# Fitting a helical minibinder to a CsbD-like protein

The target, a CsbD-like domain-containing protein from Bacteroidota, presents leucines and aromatic rings among lysines, glutamates and aspartates. A binder has to cover the greasy surface while leaving each nearby charge either a partner or access to water.

Target sequence: MDTRDALKQKLISQVEEWKADFDKLKAETKGAYAEGQLEGSQEAKDLESKMDEAKAFINKVENANEEDIEELKSKAENQLDGLKNAFQNLKNKFK

Starting binder, 93 residues: SEEEEERVIERLKRKAEELEREAEELTADPGAPESDIEELAGRIRALADEIRRERRRASPAAAQEITKTLAYALLVPMAFKLALFELELRRDQ

The predicted pose of the binder on its target:
Amino acid sequence: MDTRDALKQKLISQVEEWKADFDKLKAETKGAYAEGQLEGSQEAKDLESKMDEAKAFINKVENANEEDIEELKSKAENQLDGLKNAFQNLKNKFK
Amino acid sequence: SEEEEERVIERLKRKAEELEREAEELTADPGAPESDIEELAGRIRALADEIRRERRRASPAAAQEITKTLAYALLVPMAFKLALFELELRRDQ
């Protein structure tokens, strides 16, 4: 597995882990959640959208013939910045 | 009593906010040792368990408020993992 494939696998694994963590959080907080505090919130919808975008990015990169590892890293960093902002917004809602 | 439950909720919120600050400071320090990262992760898990225990003991109204604190406390480690992965990604080696 070359360096590009290793980076793609790490990104895939991280996105899947974050999605699983969020699913567990939703399940565990369902009581407060039923009153629109998490699942019905715009912040939760934005975060789910950002996670879906990250997964779509990874699938696109996996199927593309991209050769520049630094370009792949730069695009991945942009996806992570979007996820970070969405996490911060959701976290602040429950603070 | 109602006053006791309010004090419990406030204590849990303060603990979660403190751990968030520590996580932010740790991920802002590129020289942070791995053992500090692991210790903080353990303390975050312990807080989540404490919040779960207090929720089981609480009245329905207090349990609902404690569940909000649990949501916040579970988001802290998710944000922490993201920040650590971002640091790892930026390394050239």

All structures and binding effects here are predicted by computation, and none is measured.

The binder's third helix supplies most of the interface. Each candidate is made from, and compared with, the current lead, initially the starting design. Mutations are always in the binder, and the residues they touch belong to the target.

## Around the target's Ala32 and Phe94

The first candidate combines E20Q, Q64D and T67I. On helix 1, Glu20 forms salt bridges with Lys91 and Lys95. On helix 3, Gln64 and Thr67 rest against Ala32, and Thr67 also meets Thr29.

It ranks far lower, and the model cannot place it reliably on the target. Lost charge pairing may contribute, but no mutation can be singled out.

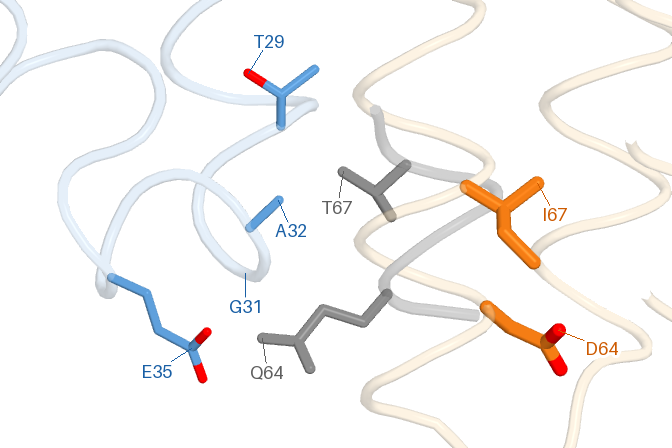
T67I and Q64D overlaid on the earlier pose near target Thr29 and Ala32, with old side chains gray, new ones orange and target residues blue. Here and below, any dashes link polar atoms that lie close in one sampled model; the discussion ignores those that don't recur across predictions.

Next come R55N, T67K and A71S. Arg55, on helix 2, hydrogen-bonds to the backbone of Glu28, Thr67 touches Thr29 and Ala32, and Ala71 touches Thr29 and Phe94.

The ranking is essentially unchanged, so the current lead stays. Asn55 keeps the backbone bond, Lys67 bonds to the backbone of Thr29 and Lys30, and Ser71 to that of Gly36. The binder's Glu24 loses its salt bridge to Lys91. The new hydrogen bonds may only repay the cost of displacing water.

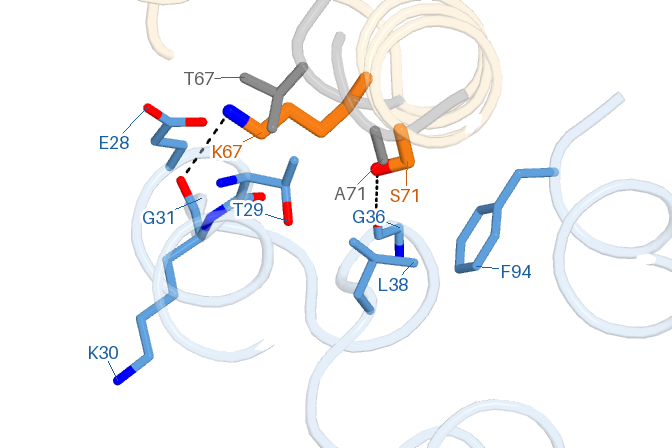
T67K and A71S beside target Thr29, Lys30, Gly36 and Phe94.

Another candidate carries E17Q, R52K and Y72W. The binder's Glu17 grazes Lys95, Arg52 pairs with Glu28, and Tyr72 lies against Lys91, Phe94 and Lys95.

This one ranks lower. Trp72 keeps the same partners, while Gln17 has no lasting contact. Lys52 still pairs with Glu28 but sits near the target's Lys24, so repulsion is one possible cause.

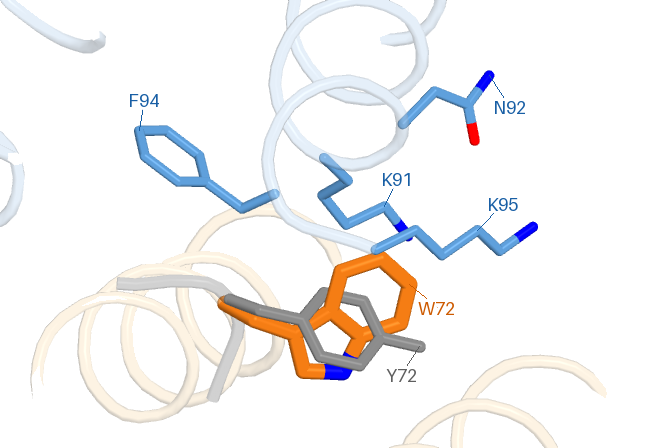
Y72W beside target Lys91, Phe94 and Lys95.

Y72S alone removes the ring that lies against Lys91, Phe94 and Lys95. The candidate ranks lower. Serine makes no stable contact, suggesting that this position needs enough reach to cover the phenylalanine and the lysines' hydrocarbon stems.

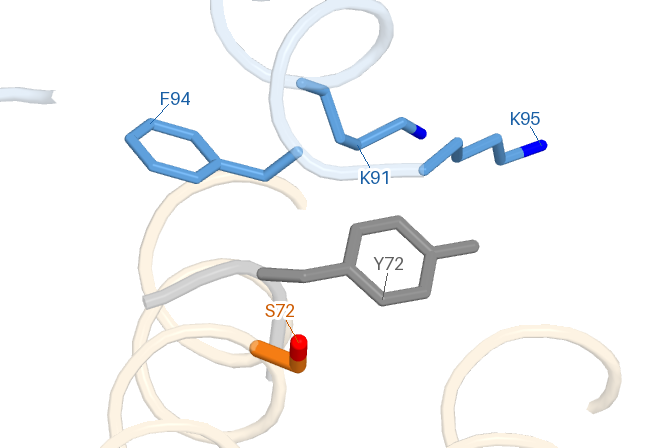
Y72S with target Lys91, Phe94 and Lys95.

## Helix 3 along the target's charged and aromatic residues

E86Q swaps an acid for an amide of similar size. Glu86 forms a salt bridge with Lys84 and lies close to Asp81.

The candidate ranks higher and becomes the current lead. Gln86 hydrogen-bonds to Glu77 and Asp81 and leans on Leu80. Replacing a repelled charge with a hydrogen-bond donor apparently outweighs the lost salt bridge, which is a reason to inspect all of a charge's neighbors.

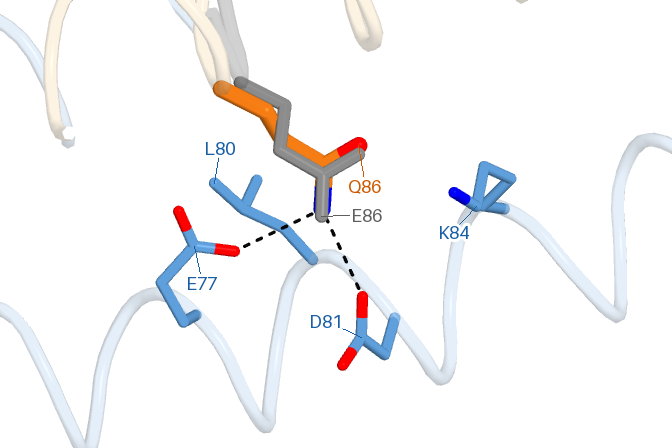
E86Q among target Glu77, Leu80, Asp81 and Lys84.

With Gln86 in place, R52K, K68E and L75I follow. Arg52 pairs with Glu28, Lys68 touches Ala32, and Leu75 nestles among Leu25, Phe87, Leu90, Lys91 and Phe94.

The result ranks far lower, and the binder shifts on the target. Lys52 loses the salt bridge, while Glu68 and Ile75 make only glancing contact. Isoleucine branches nearer the backbone than leucine and may fit poorly, though the other mutations could also be responsible.

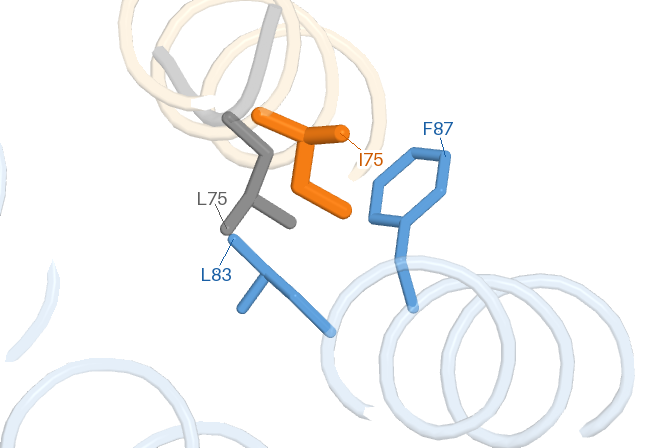
L75I near target Leu83 and Phe87, with the old binder overlaid on the new pose.

L74V, K81R and L82F each keep their chemical class. Leu74 touches Leu25, Lys81 pairs with the target's Glu17 and Asp21, and Leu82 contacts Trp18, Leu80, Leu83, Lys84 and Phe87.

Together they rank far lower. Most contacts survive, although Phe82 no longer meets Lys84 and the binder's Gln86 loses its bond to Glu77. These small differences do not readily explain so large a drop.

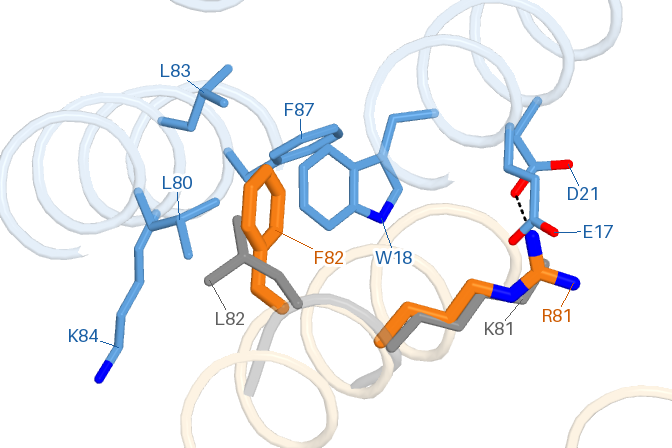
L82F and K81R near target Glu17, Trp18, Asp21 and Phe87.

L89S changes a leucine near the end of helix 3 that rests on Leu7. It ranks lower. Serine only brushes Lys10 and Glu77, and the binder's Gln86 again loses its bond to Glu77. A larger nonpolar side chain probably helps seat this end.

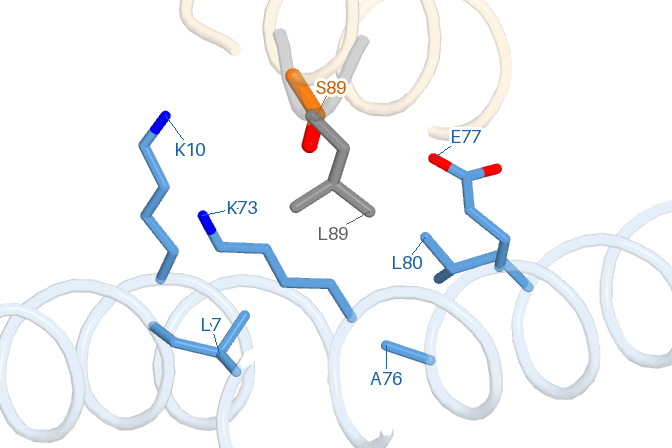
L89S near target Leu7, Lys10 and Glu77.

The next candidate makes L74I, L75Y and L82V. Leu74 touches Leu25, Leu75 sits in the cluster around Phe87 and Phe94, and Leu82 spans from Trp18 to Phe87.

It ranks far below the current lead. Ile74 retains Leu25, but Tyr75 reaches Leu47 while giving up Leu25, Lys91 and Phe94, and Val82 loses Leu83 and Phe87. Disturbed central packing is a plausible cause.

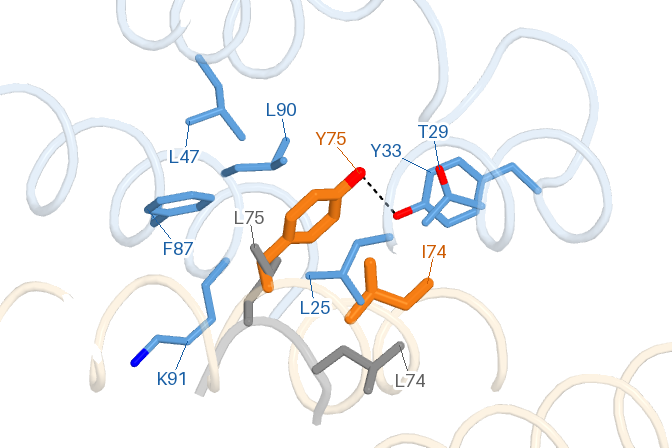
L75Y and L74I among target Leu25, Leu47, Phe87 and Leu90.

## The target's Phe22 patch and Ala32 edge

M78N puts a short amide where methionine contacts Asp21, Phe22 and Phe87. This single mutation ranks far lower. Asn78 retains only Phe87, and probably leaves a gap while burying a polar group beside aromatic rings.

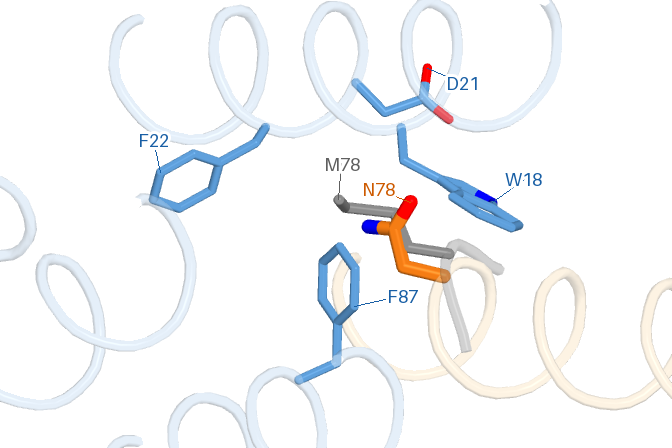
M78N beside target Asp21, Phe22 and Phe87.

Q64R alters a glutamine that, in the current lead, only skims Gly31, Ala32 and Ala34. The ranking holds level, and the mutation is not kept. Arg64 finds no steady partner, so this edge position seems to contribute little.

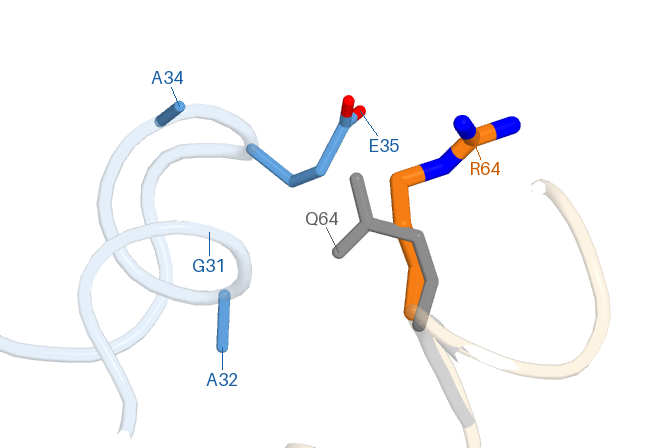
Q64R near target Gly31, Ala32 and Ala34.

M78W substitutes a large ring system for the methionine against Asp21, Phe22 and Phe87. The candidate ranks lower. Trp78 keeps those partners, adds Leu25 and Leu47, and hydrogen-bonds to Asp21, but the binder's Leu75 loses Phe87. A rigid ring may crowd a space to which flexible methionine adapts.

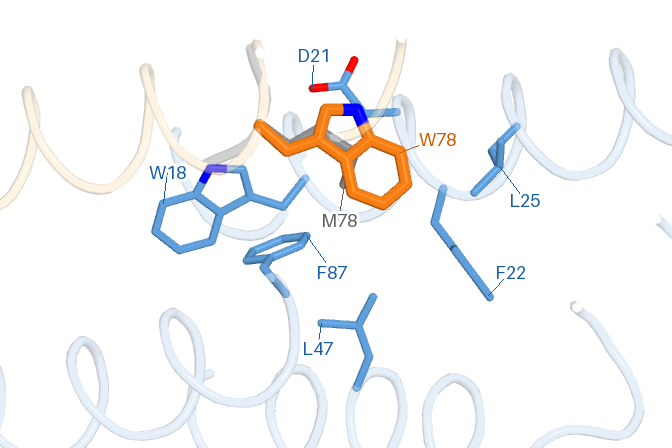
M78W among target Asp21, Phe22, Leu25, Leu47 and Phe87.

## From the middle of helix 3 to its tip

L74M, A79I and L82A redistribute bulk along the helix. Leu74 touches Leu25, Ala79 scarcely reaches Lys91, and Leu82 contacts Trp18, Leu80, Leu83, Lys84 and Phe87.

This candidate ranks higher, and all three mutations join E86Q in the current lead. Met74 spreads across Lys24, Leu25 and Glu28, and Ile79 meets Lys84, Phe87, Gln88 and Lys91. Ala82 keeps only Trp18 and Lys84, while the binder's Met78 loses Phe22 but gains packing and a backbone hydrogen bond with Trp18. Less bulk at 82 may let the helix settle as its neighbors fill out, though none of these mutations is tested alone.

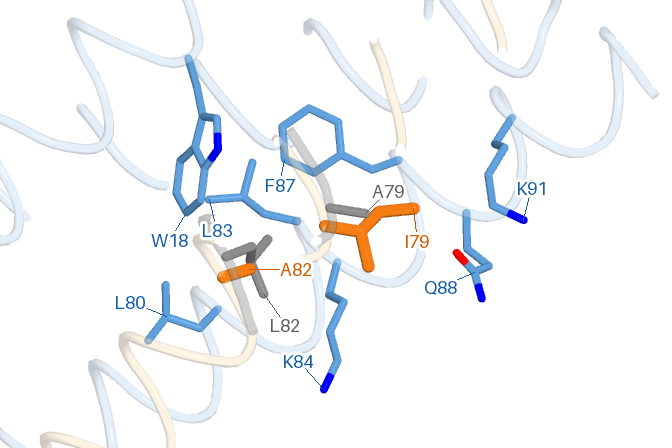
L82A and A79I beside target Trp18, Lys84, Phe87 and Lys91.

L89M replaces a leucine that now touches Leu7, Ala76 and Glu77. The two designs rank about equally, so leucine stays. Methionine keeps those partners and adds a backbone hydrogen bond with Lys73, suggesting that either nonpolar chain can serve.

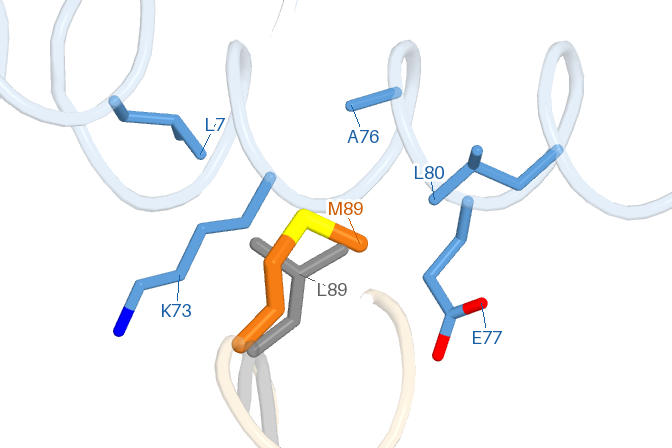
L89M near target Leu7, Lys73, Ala76 and Glu77.

K81F, L89I and D92E arrive together. Lys81 lies on Trp18 and pairs with the target's Glu17 and Asp21, Leu89 touches Leu7, Ala76 and Glu77, and Asp92 grazes Lys73.

The candidate ranks far lower, with no dependable bound arrangement. Phenylalanine cannot form lysine's salt bridges, a plausible but unproven cause.

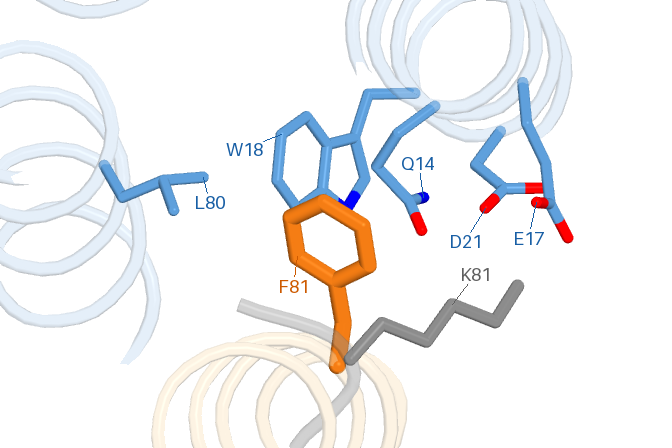
K81F overlaid on the earlier pose near target Glu17, Trp18 and Asp21.

Another combination is K81S, Q86E and L89Q. Lys81 pairs with the target's Glu17 and Asp21, Gln86 hydrogen-bonds to Glu77, Asp81 and Lys84, and Leu89 covers Leu7, Ala76 and Glu77.

It ranks far lower, and the binder moves. Ser81 keeps only Trp18, Glu86 sits near the like-charged Glu77, and Gln89 hardly reaches the target. Lost salt bridges, renewed repulsion and poorer packing probably add up.

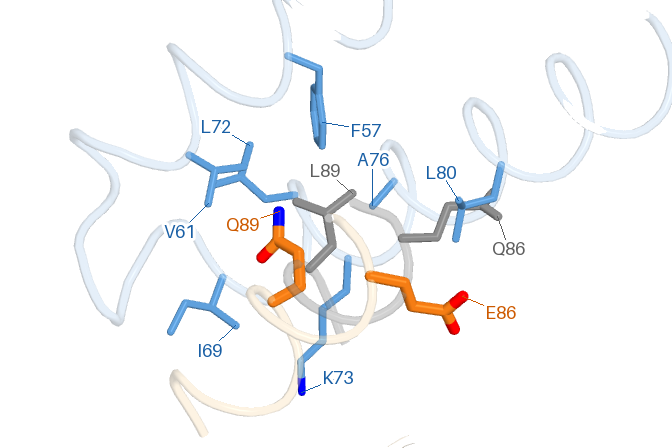
Q86E and L89Q near target Ile69, Lys73 and Leu80, with the old binder overlaid on the new pose.

## The whole interface

The best design carries L74M, A79I, L82A and E86Q. It ranks far higher than the start, and its interface is predicted with confidence.

Final sequence: SEEEEERVIERLKRKAEELEREAEELTADPGAPESDIEELAGRIRALADEIRRERRRASPAAAQEITKTLAYAMLVPMIFKAALFQLELRRDQ

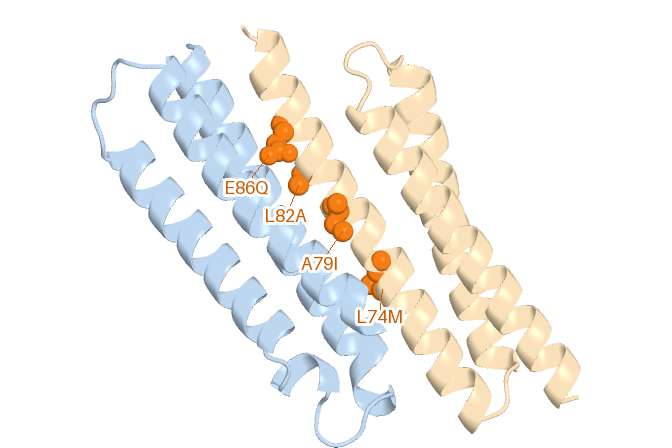
The final complex, with the target pale blue, the binder pale orange and side chains that differ from the start as orange spheres.

The predictions favor a fitted nonpolar stripe along the binder's third helix. Single mutations support a large side chain such as tyrosine at 72, flexible methionine at 78, and leucine or methionine at 89. Met74, Ile79 and Ala82 are favored as a set. Leu75 and Phe85 also pack extensively, although the former is changed only in combinations and the latter never.

Beside that stripe, the predictions favor neutral glutamine at 86 and, less directly, lysine at 81 facing the target's Glu17 and Asp21. They disfavor an acid at 86, small polar residues at 72, 78 or 89, and tryptophan's bulk at 78.